Researcher: What is the target, and where does the binder sit on it?

Modeller: It is an ACB domain-containing protein, and the binder, a nanobody, sits against a mostly helical face. Every structure and binding effect here comes from computation, not measurement.

Researcher: The target sequence is: MGLKEDFDKAAEEAKALPDNTSNDDKLSLYGLFKQATVGDNTTSRPGIFEPKGKAKWDAWDKEKGKSKEEAMQAYIDLVQSLKAKYGA

The starting nanobody is: EVQLVESGGGVVQPGGSLRLSCAASGFTFSDYEMSWVRQAPGKGPEWVSWISEMGLLKFYADSVKGRFTISRDNSKNTLYLQMNSLRPEDTALYYCARDGYLGLYPTFDYSSQGTLVTVSS

Here is the predicted structure of the unmutated complex.
């Protein structure tokens, strides 16, 4: 399927984003990646064990309702946008 | 079977550096988020750092931010923790864990013995 291949390519291209890419942008990529590969977040919001667990959980939960295919396309689009934004 | 084997611990003076490694086998390493956790004697576990599946997103506990760097090499099924500027309060058993949200993945079942890091003069 061409979409899956394009998604995999985008995931590889995202590795080239510079270290100064904002955490908000990285969280957006993370949420779409989880929605694309796992689907809807059905887990309980994390508690005290991992201080940053809430942020990544929220980033994934925001994408709830997108199909895996919609999330793949959104991920691809976001990677292209961030490459332009950060010069990658 | 899932295995995680840590190495690189030891005794080091304050200000020193250590690099921990965690070799994974028995599962597709690149499909999983990973964490480092530490437990000082007589204390509960303290999450140290986390890294996403592809290595793009990394988080650190405030107590180690700027001093520790998490990384992974998915081609070698290996997770790393570079620890610089070590302090006596970093003394703990360090173990790696296959990280997941509670209810999706058990994290503690796959972190085994841990490696002791002792920071003392």

Numbering runs sequentially along each chain, with no antibody scheme, and mutations are always the binder's. Each mutant is built on the best design so far, the reference.

L56 in CDR2 rests on target A14, and Y101 in CDR3 on target T43 and W60. Does L56S with Y101L improve the fit?

Modeller: No, predicted binding worsens sharply, and no reliable pose emerges. Both side chains shrink, which probably costs hydrophobic contact, though their effects can't be separated.

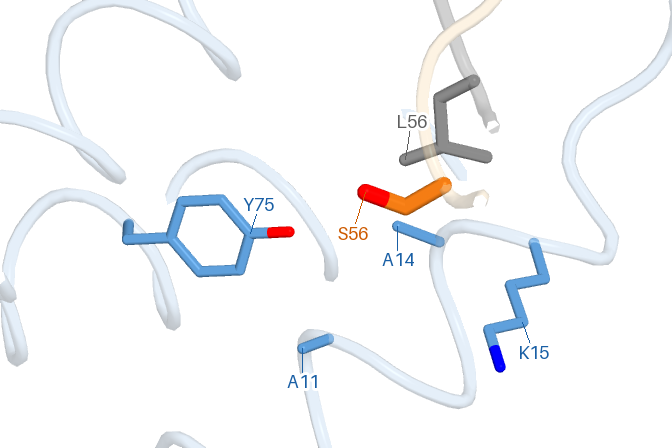
L56S near target A11, A14, K15 and Y75, with the old side chain gray, the new one orange and target residues blue. Here and below, any dashes link polar atoms that lie close in one sampled model; the text goes by what most predictions agree on, which may be fewer bonds.

Researcher: Where does L56I alone, at that contact with target A14, stand relative to the reference?

Modeller: Ahead in predicted binding, so it becomes the reference. Isoleucine still lies against target A14. It is as hydrophobic as leucine but branches nearer the backbone, a shape that may suit this helix better.

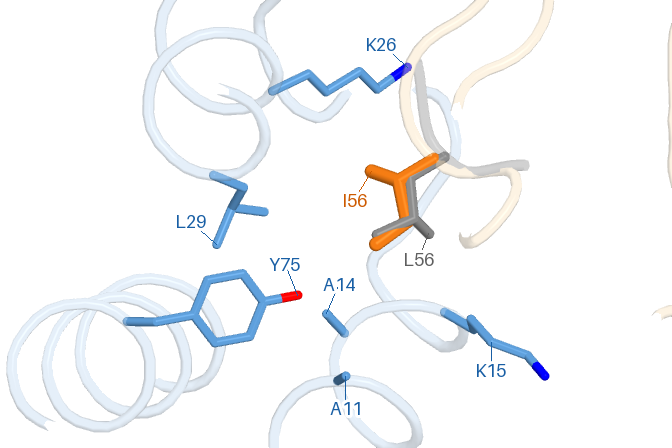
L56I among target A11, A14, K15 and K26.

Researcher: W50 lies against target Y30 and K56, and F59 against target K52. Could W50Y with F59R, at the ends of CDR2, cost some grip?

Modeller: Yes, the modelled grip loosens greatly, leaving no dependable pose. Tyrosine offers a smaller ring system, and arginine brings positive charge toward lysines. Either could be responsible.

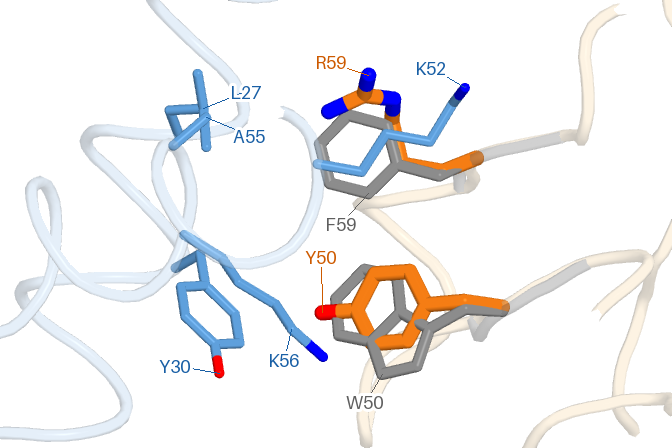
W50Y and F59R laid onto the reference pose, near target Y30, K52 and K56.

Researcher: In CDR2, S52 touches target Y30, while E53 meets target F33 and forms a salt bridge with target K34. G103 has no steady contact. Is binding better after S52D, E53D and G103S, or not?

Modeller: It's predicted to be much worse, with the binder's placement uncertain. The shorter aspartate at 53 may struggle to reach the lysine, but that mutation isn't isolated.

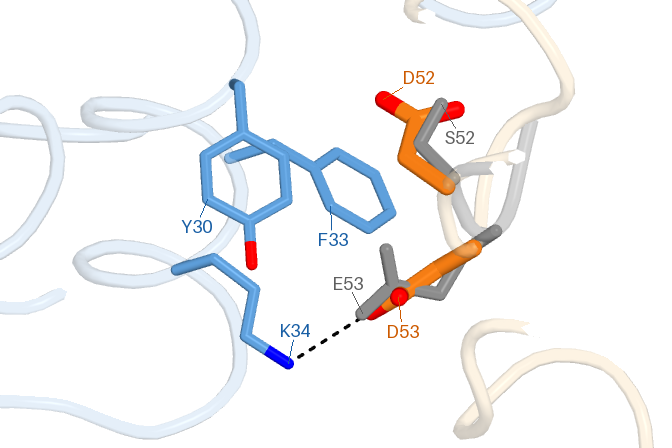
S52D and E53D beside target Y30, F33 and K34.

Researcher: M54 in CDR2 nestles against target A11 and F33. How does M54Y stack up against the reference?

Modeller: Far behind it in the predictions, with no convincing pose. A rigid aromatic ring probably can't fit where the flexible methionine does.

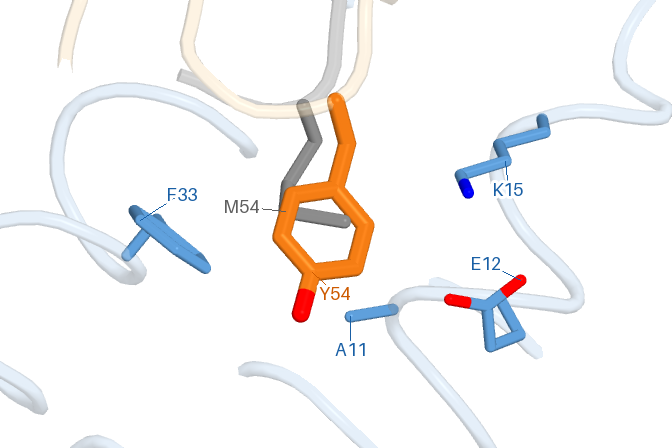
M54Y near target A11, E12, K15 and F33.

Researcher: D31 in CDR1 makes no lasting contact, and L102 in CDR3 grazes target T43. Would D31K with L102G bind less well?

Modeller: No, it is expected to bind better, and both mutations carry forward. K31 has no steady partner either, while G102 brushes target K34 and W60. Glycine may let the loop settle, but these faint contacts don't explain the gain.

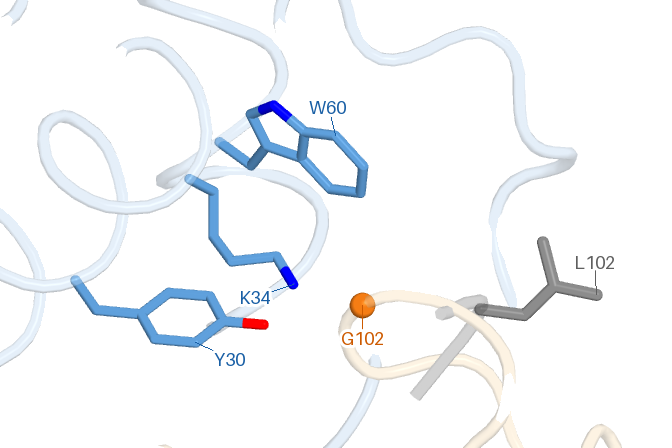
L102G near target Y30, K34 and W60, with the old binder laid onto the new pose.

Researcher: L104 in CDR3 now lies on target T43, S44, P46 and W57. Does L104Y improve complementarity?

Modeller: No, predicted binding is about unchanged, so leucine stays. Tyrosine holds no steady contact, which suggests that this patch of packing contributes little.

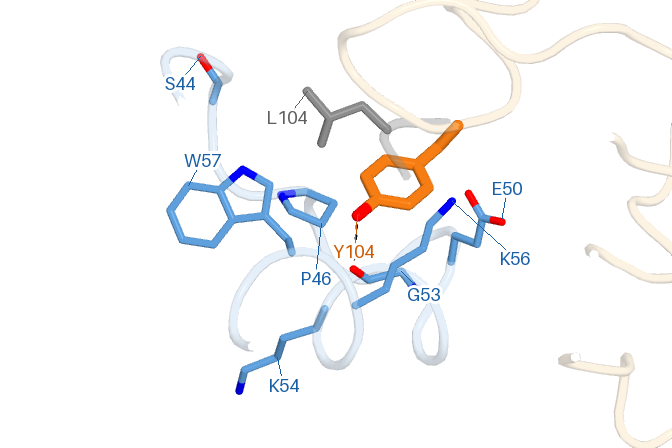
L104Y near target S44, P46, E50 and W57.

Researcher: Back to S52, which touches target Y30. Where does S52R stand against the reference?

Modeller: Far behind in computed binding, without a trustworthy pose. Arginine is probably too long for the space beside the tyrosine, and its charge may be unwelcome on a lysine-rich face.

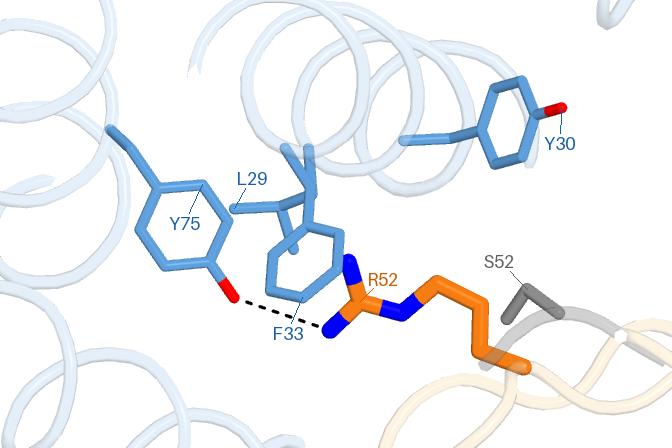
S52R near target L29, Y30, F33 and Y75.

Researcher: E33 in CDR1 presses against target Y30, hydrogen-bonds to it, and forms salt bridges with target K34 and K56. P106 in CDR3 touches target F49. Could E33D with P106N weaken the grip?

Modeller: Yes, the predicted grip loosens severely, and no clear pose remains. A shorter acid may miss those partners, though losing proline's stiffness could also unsettle CDR3.

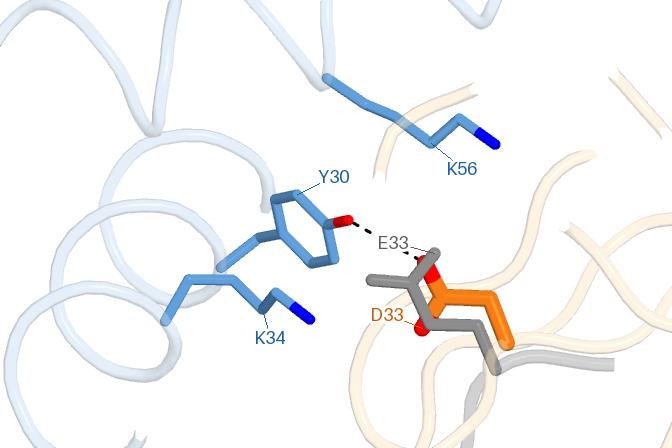
E33D beside target Y30, K34 and K56.

Researcher: With S52 on target Y30, and L104 on target T43, S44, P46 and W57, is binding better after S52G and L104I?

Modeller: No, it's computed to be far worse. The pose shifts, G52 makes no steady contact, and I104 sits on target P46 and E50. Losing the tyrosine contact may matter, but both mutations are suspects.

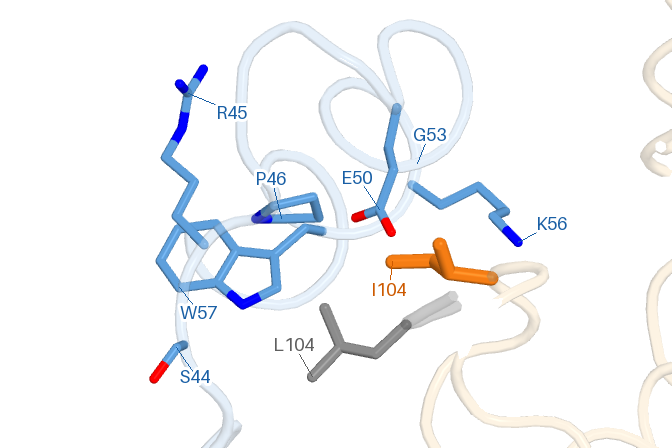
L104I near target S44, P46, E50 and W57.

Researcher: S52 touches target Y30, Y101 now lacks a steady partner, and the G103 backbone hydrogen-bonds to target K56. How does the S52D, Y101R and G103L mutant stack up?

Modeller: Ahead in predicted binding, making it the new reference. The pose shifts: D52 still meets target Y30, R101 skims target T43, and L103 rests on target P46. Binder K65 also no longer sits near target K52, perhaps easing repulsion. No single mutation can claim the gain, and S52D also appeared in an earlier losing combination.

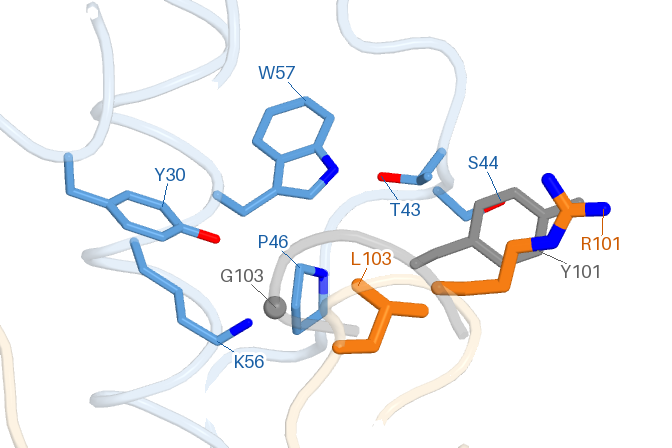
Y101R and G103L near target T43, P46, K56 and W57.

Researcher: D52 lies on target Y30, E53 touches target F33 and pairs with target K34, and the G102 backbone now hydrogen-bonds to target K56. Would D52S, E53Q and G102L together bind less well?

Modeller: Yes, much less well by prediction. S52 and Q53 keep the aromatic contacts, but the salt bridge goes, and L102 trades the hydrogen bond for contact with target T43. Binder W47 slides from target K52 to target F49, E50 and P51, and binder I56 leaves target K15. Removing two acids from a lysine-rich interface plausibly contributes.

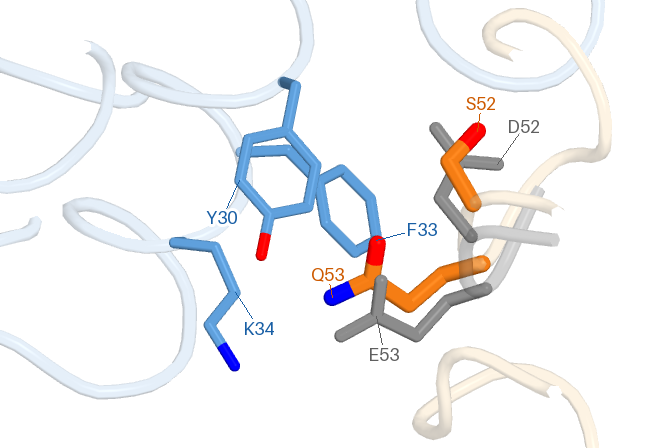
D52S and E53Q beside target Y30, F33 and K34.

Researcher: M54 contacts target A11, K15 and F33, while T107 in CDR3 has no stable partner. Does M54L with T107E improve the fit?

Modeller: Yes, modelled binding improves, and both are kept. L54 has the same partners, and E107 gains none, so the contacts leave the cause open. Leucine may fill the space with less flexibility to lose, or the added negative charge may help from a distance.

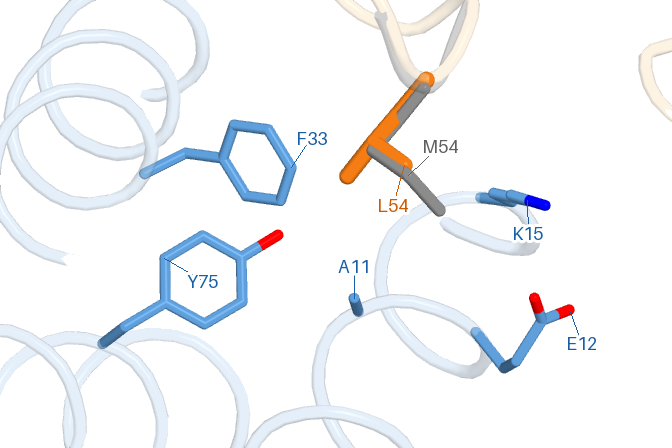
M54L among target A11, K15, F33 and Y75.

Researcher: E53 meets target F33 and pairs with target K34, and F59 lies along target K52 and K56. Where does E53R with F59Y stand?

Modeller: Far behind the reference in predicted binding, with no settled pose. Reversing the charge beside a lysine is the likelier cause, although the added hydroxyl at 59 can't be cleared.

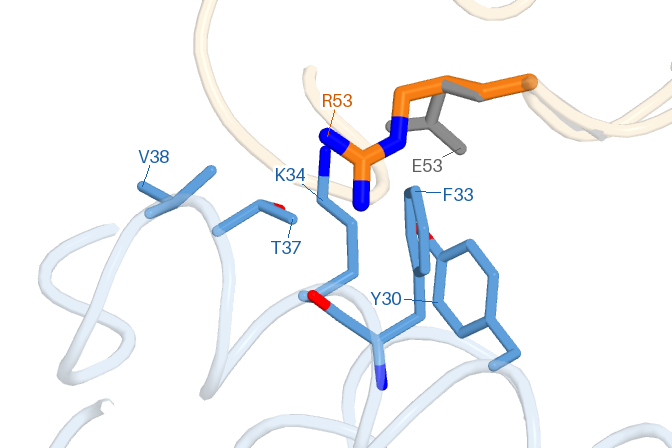
E53R laid onto the reference pose, near target F33, K34, T37 and V38.

Researcher: W50 covers target Y30 and K56, D52 touches target Y30, and F59 covers target K52 and K56. Could W50E, D52W and F59E cost some grip?

Modeller: Yes, the expected grip is far looser, and the binder can't be placed reliably. Acids near lysines seem attractive, but the lost rings probably shelter the lysines' hydrocarbon stems. Tryptophan may also crowd position 52.

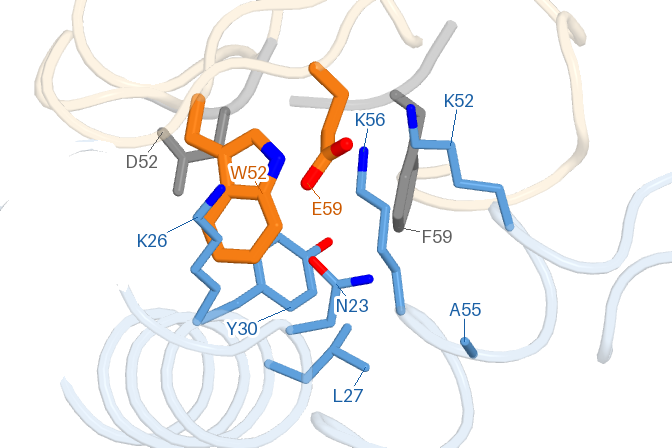
D52W and F59E near target K26, Y30, K52 and K56.

Researcher: L57 in CDR2 tucks against target K26, L27 and Y30. Is binding better after L57Y, or not?

Modeller: It's predicted to be far worse, with no credible pose. As this is a lone mutation, it suggests a snug hydrophobic spot that can't take a longer, polar-tipped ring.

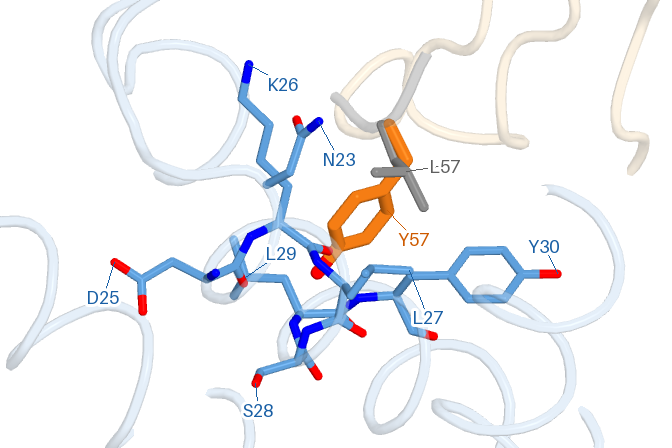
L57Y laid onto the reference pose, near target K26, L27 and Y30.

Researcher: W50 contacts target Y30 and K56, E53 target F33 and K34, and L57 target K26, L27 and Y30. How does the W50E, E53V and L57W mutant compare with the reference?

Modeller: Far behind it in computed binding, and the pose is unresolved. Losing a broad ring, removing a salt-bridging acid and enlarging position 57 could each hurt.

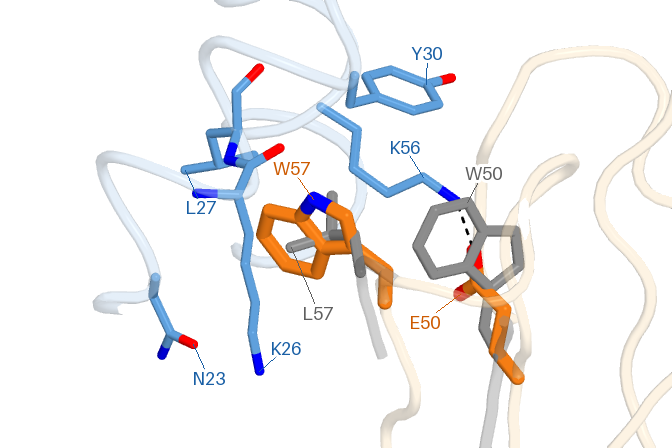
W50E and L57W near target K26, L27, Y30 and K56.

Researcher: L54 sits against target A11, K15 and F33, and L104 now against target E50 and G53. Would L54F with L104F bind less well?

Modeller: Yes, far less well in the predictions, which give no firm pose. Position 54 is the stronger suspect, since tyrosine alone was harmful there but tolerated at 104, albeit in earlier references.

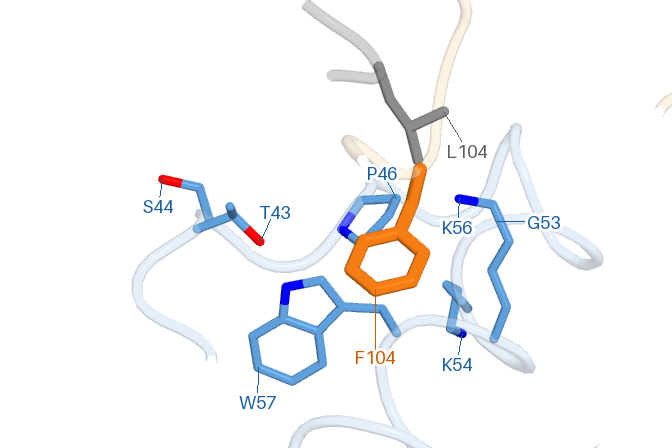
L104F laid onto the reference pose, near target P46, G53, K56 and W57.

Researcher: D52 touches target Y30, L54 meets target A11, K15 and F33, and R101 grazes target T43 and W60. Do D52S, L54I and R101Y improve complementarity?

Modeller: No, predicted binding worsens greatly. S52 stays on target Y30, I54 retains only target F33, and Y101 meets target V38. Binder D99 gains a salt bridge to target K56, but thinner packing at 54 or the lost acid at 52 may outweigh it.

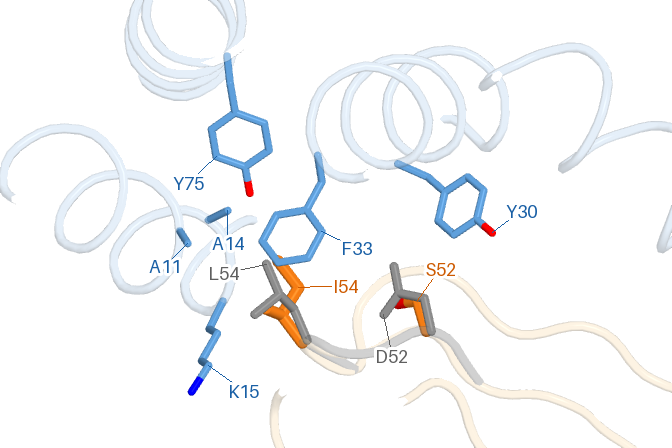
D52S and L54I near target A11, K15, Y30 and F33.

Researcher: Which design ranks best overall?

Modeller: The one carrying D31K, S52D, M54L, L56I, Y101R, L102G, G103L and T107E. It is predicted to bind far better than the start, with a confidently modelled interface.

Its sequence is: EVQLVESGGGVVQPGGSLRLSCAASGFTFSKYEMSWVRQAPGKGPEWVSWIDELGILKFYADSVKGRFTISRDNSKNTLYLQMNSLRPEDTALYYCARDGRGLLYPEFDYSSQGTLVTVSS

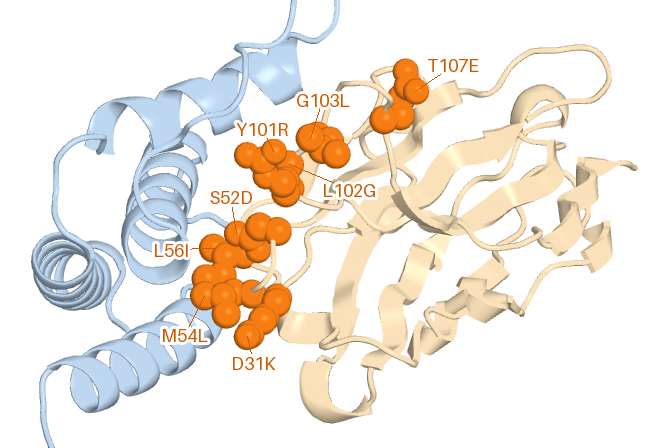
The whole final complex, with the target pale blue, the binder pale orange and side chains that differ from the start as orange spheres.

Researcher: So what does this target want from a binder?

Modeller: The predictions favor acids that reach its lysines, alongside closely fitted hydrophobic side chains. Binder E33 pairs with target K34 and K56 and hydrogen-bonds to target Y30, binder E53 pairs with target K34, and binder D62 with target K52. Binder W50, D52 and L57 surround target Y30, while the rings of binder W47, W50 and F59 between them cover target K52 and K56.

In CDR2, they favor a small polar residue at 52, leucine at 54 and 57, and isoleucine at 56. CDR3 appears more adaptable, with contacts that vary between designs.

They argue most directly against arginine at binder position 52 and tyrosine at 54 or 57. Shortening the glutamates at 33 and 53, removing or reversing the charge at 53, and replacing the rings at 50 and 59 also look unfavorable, though that evidence comes only from combined mutations.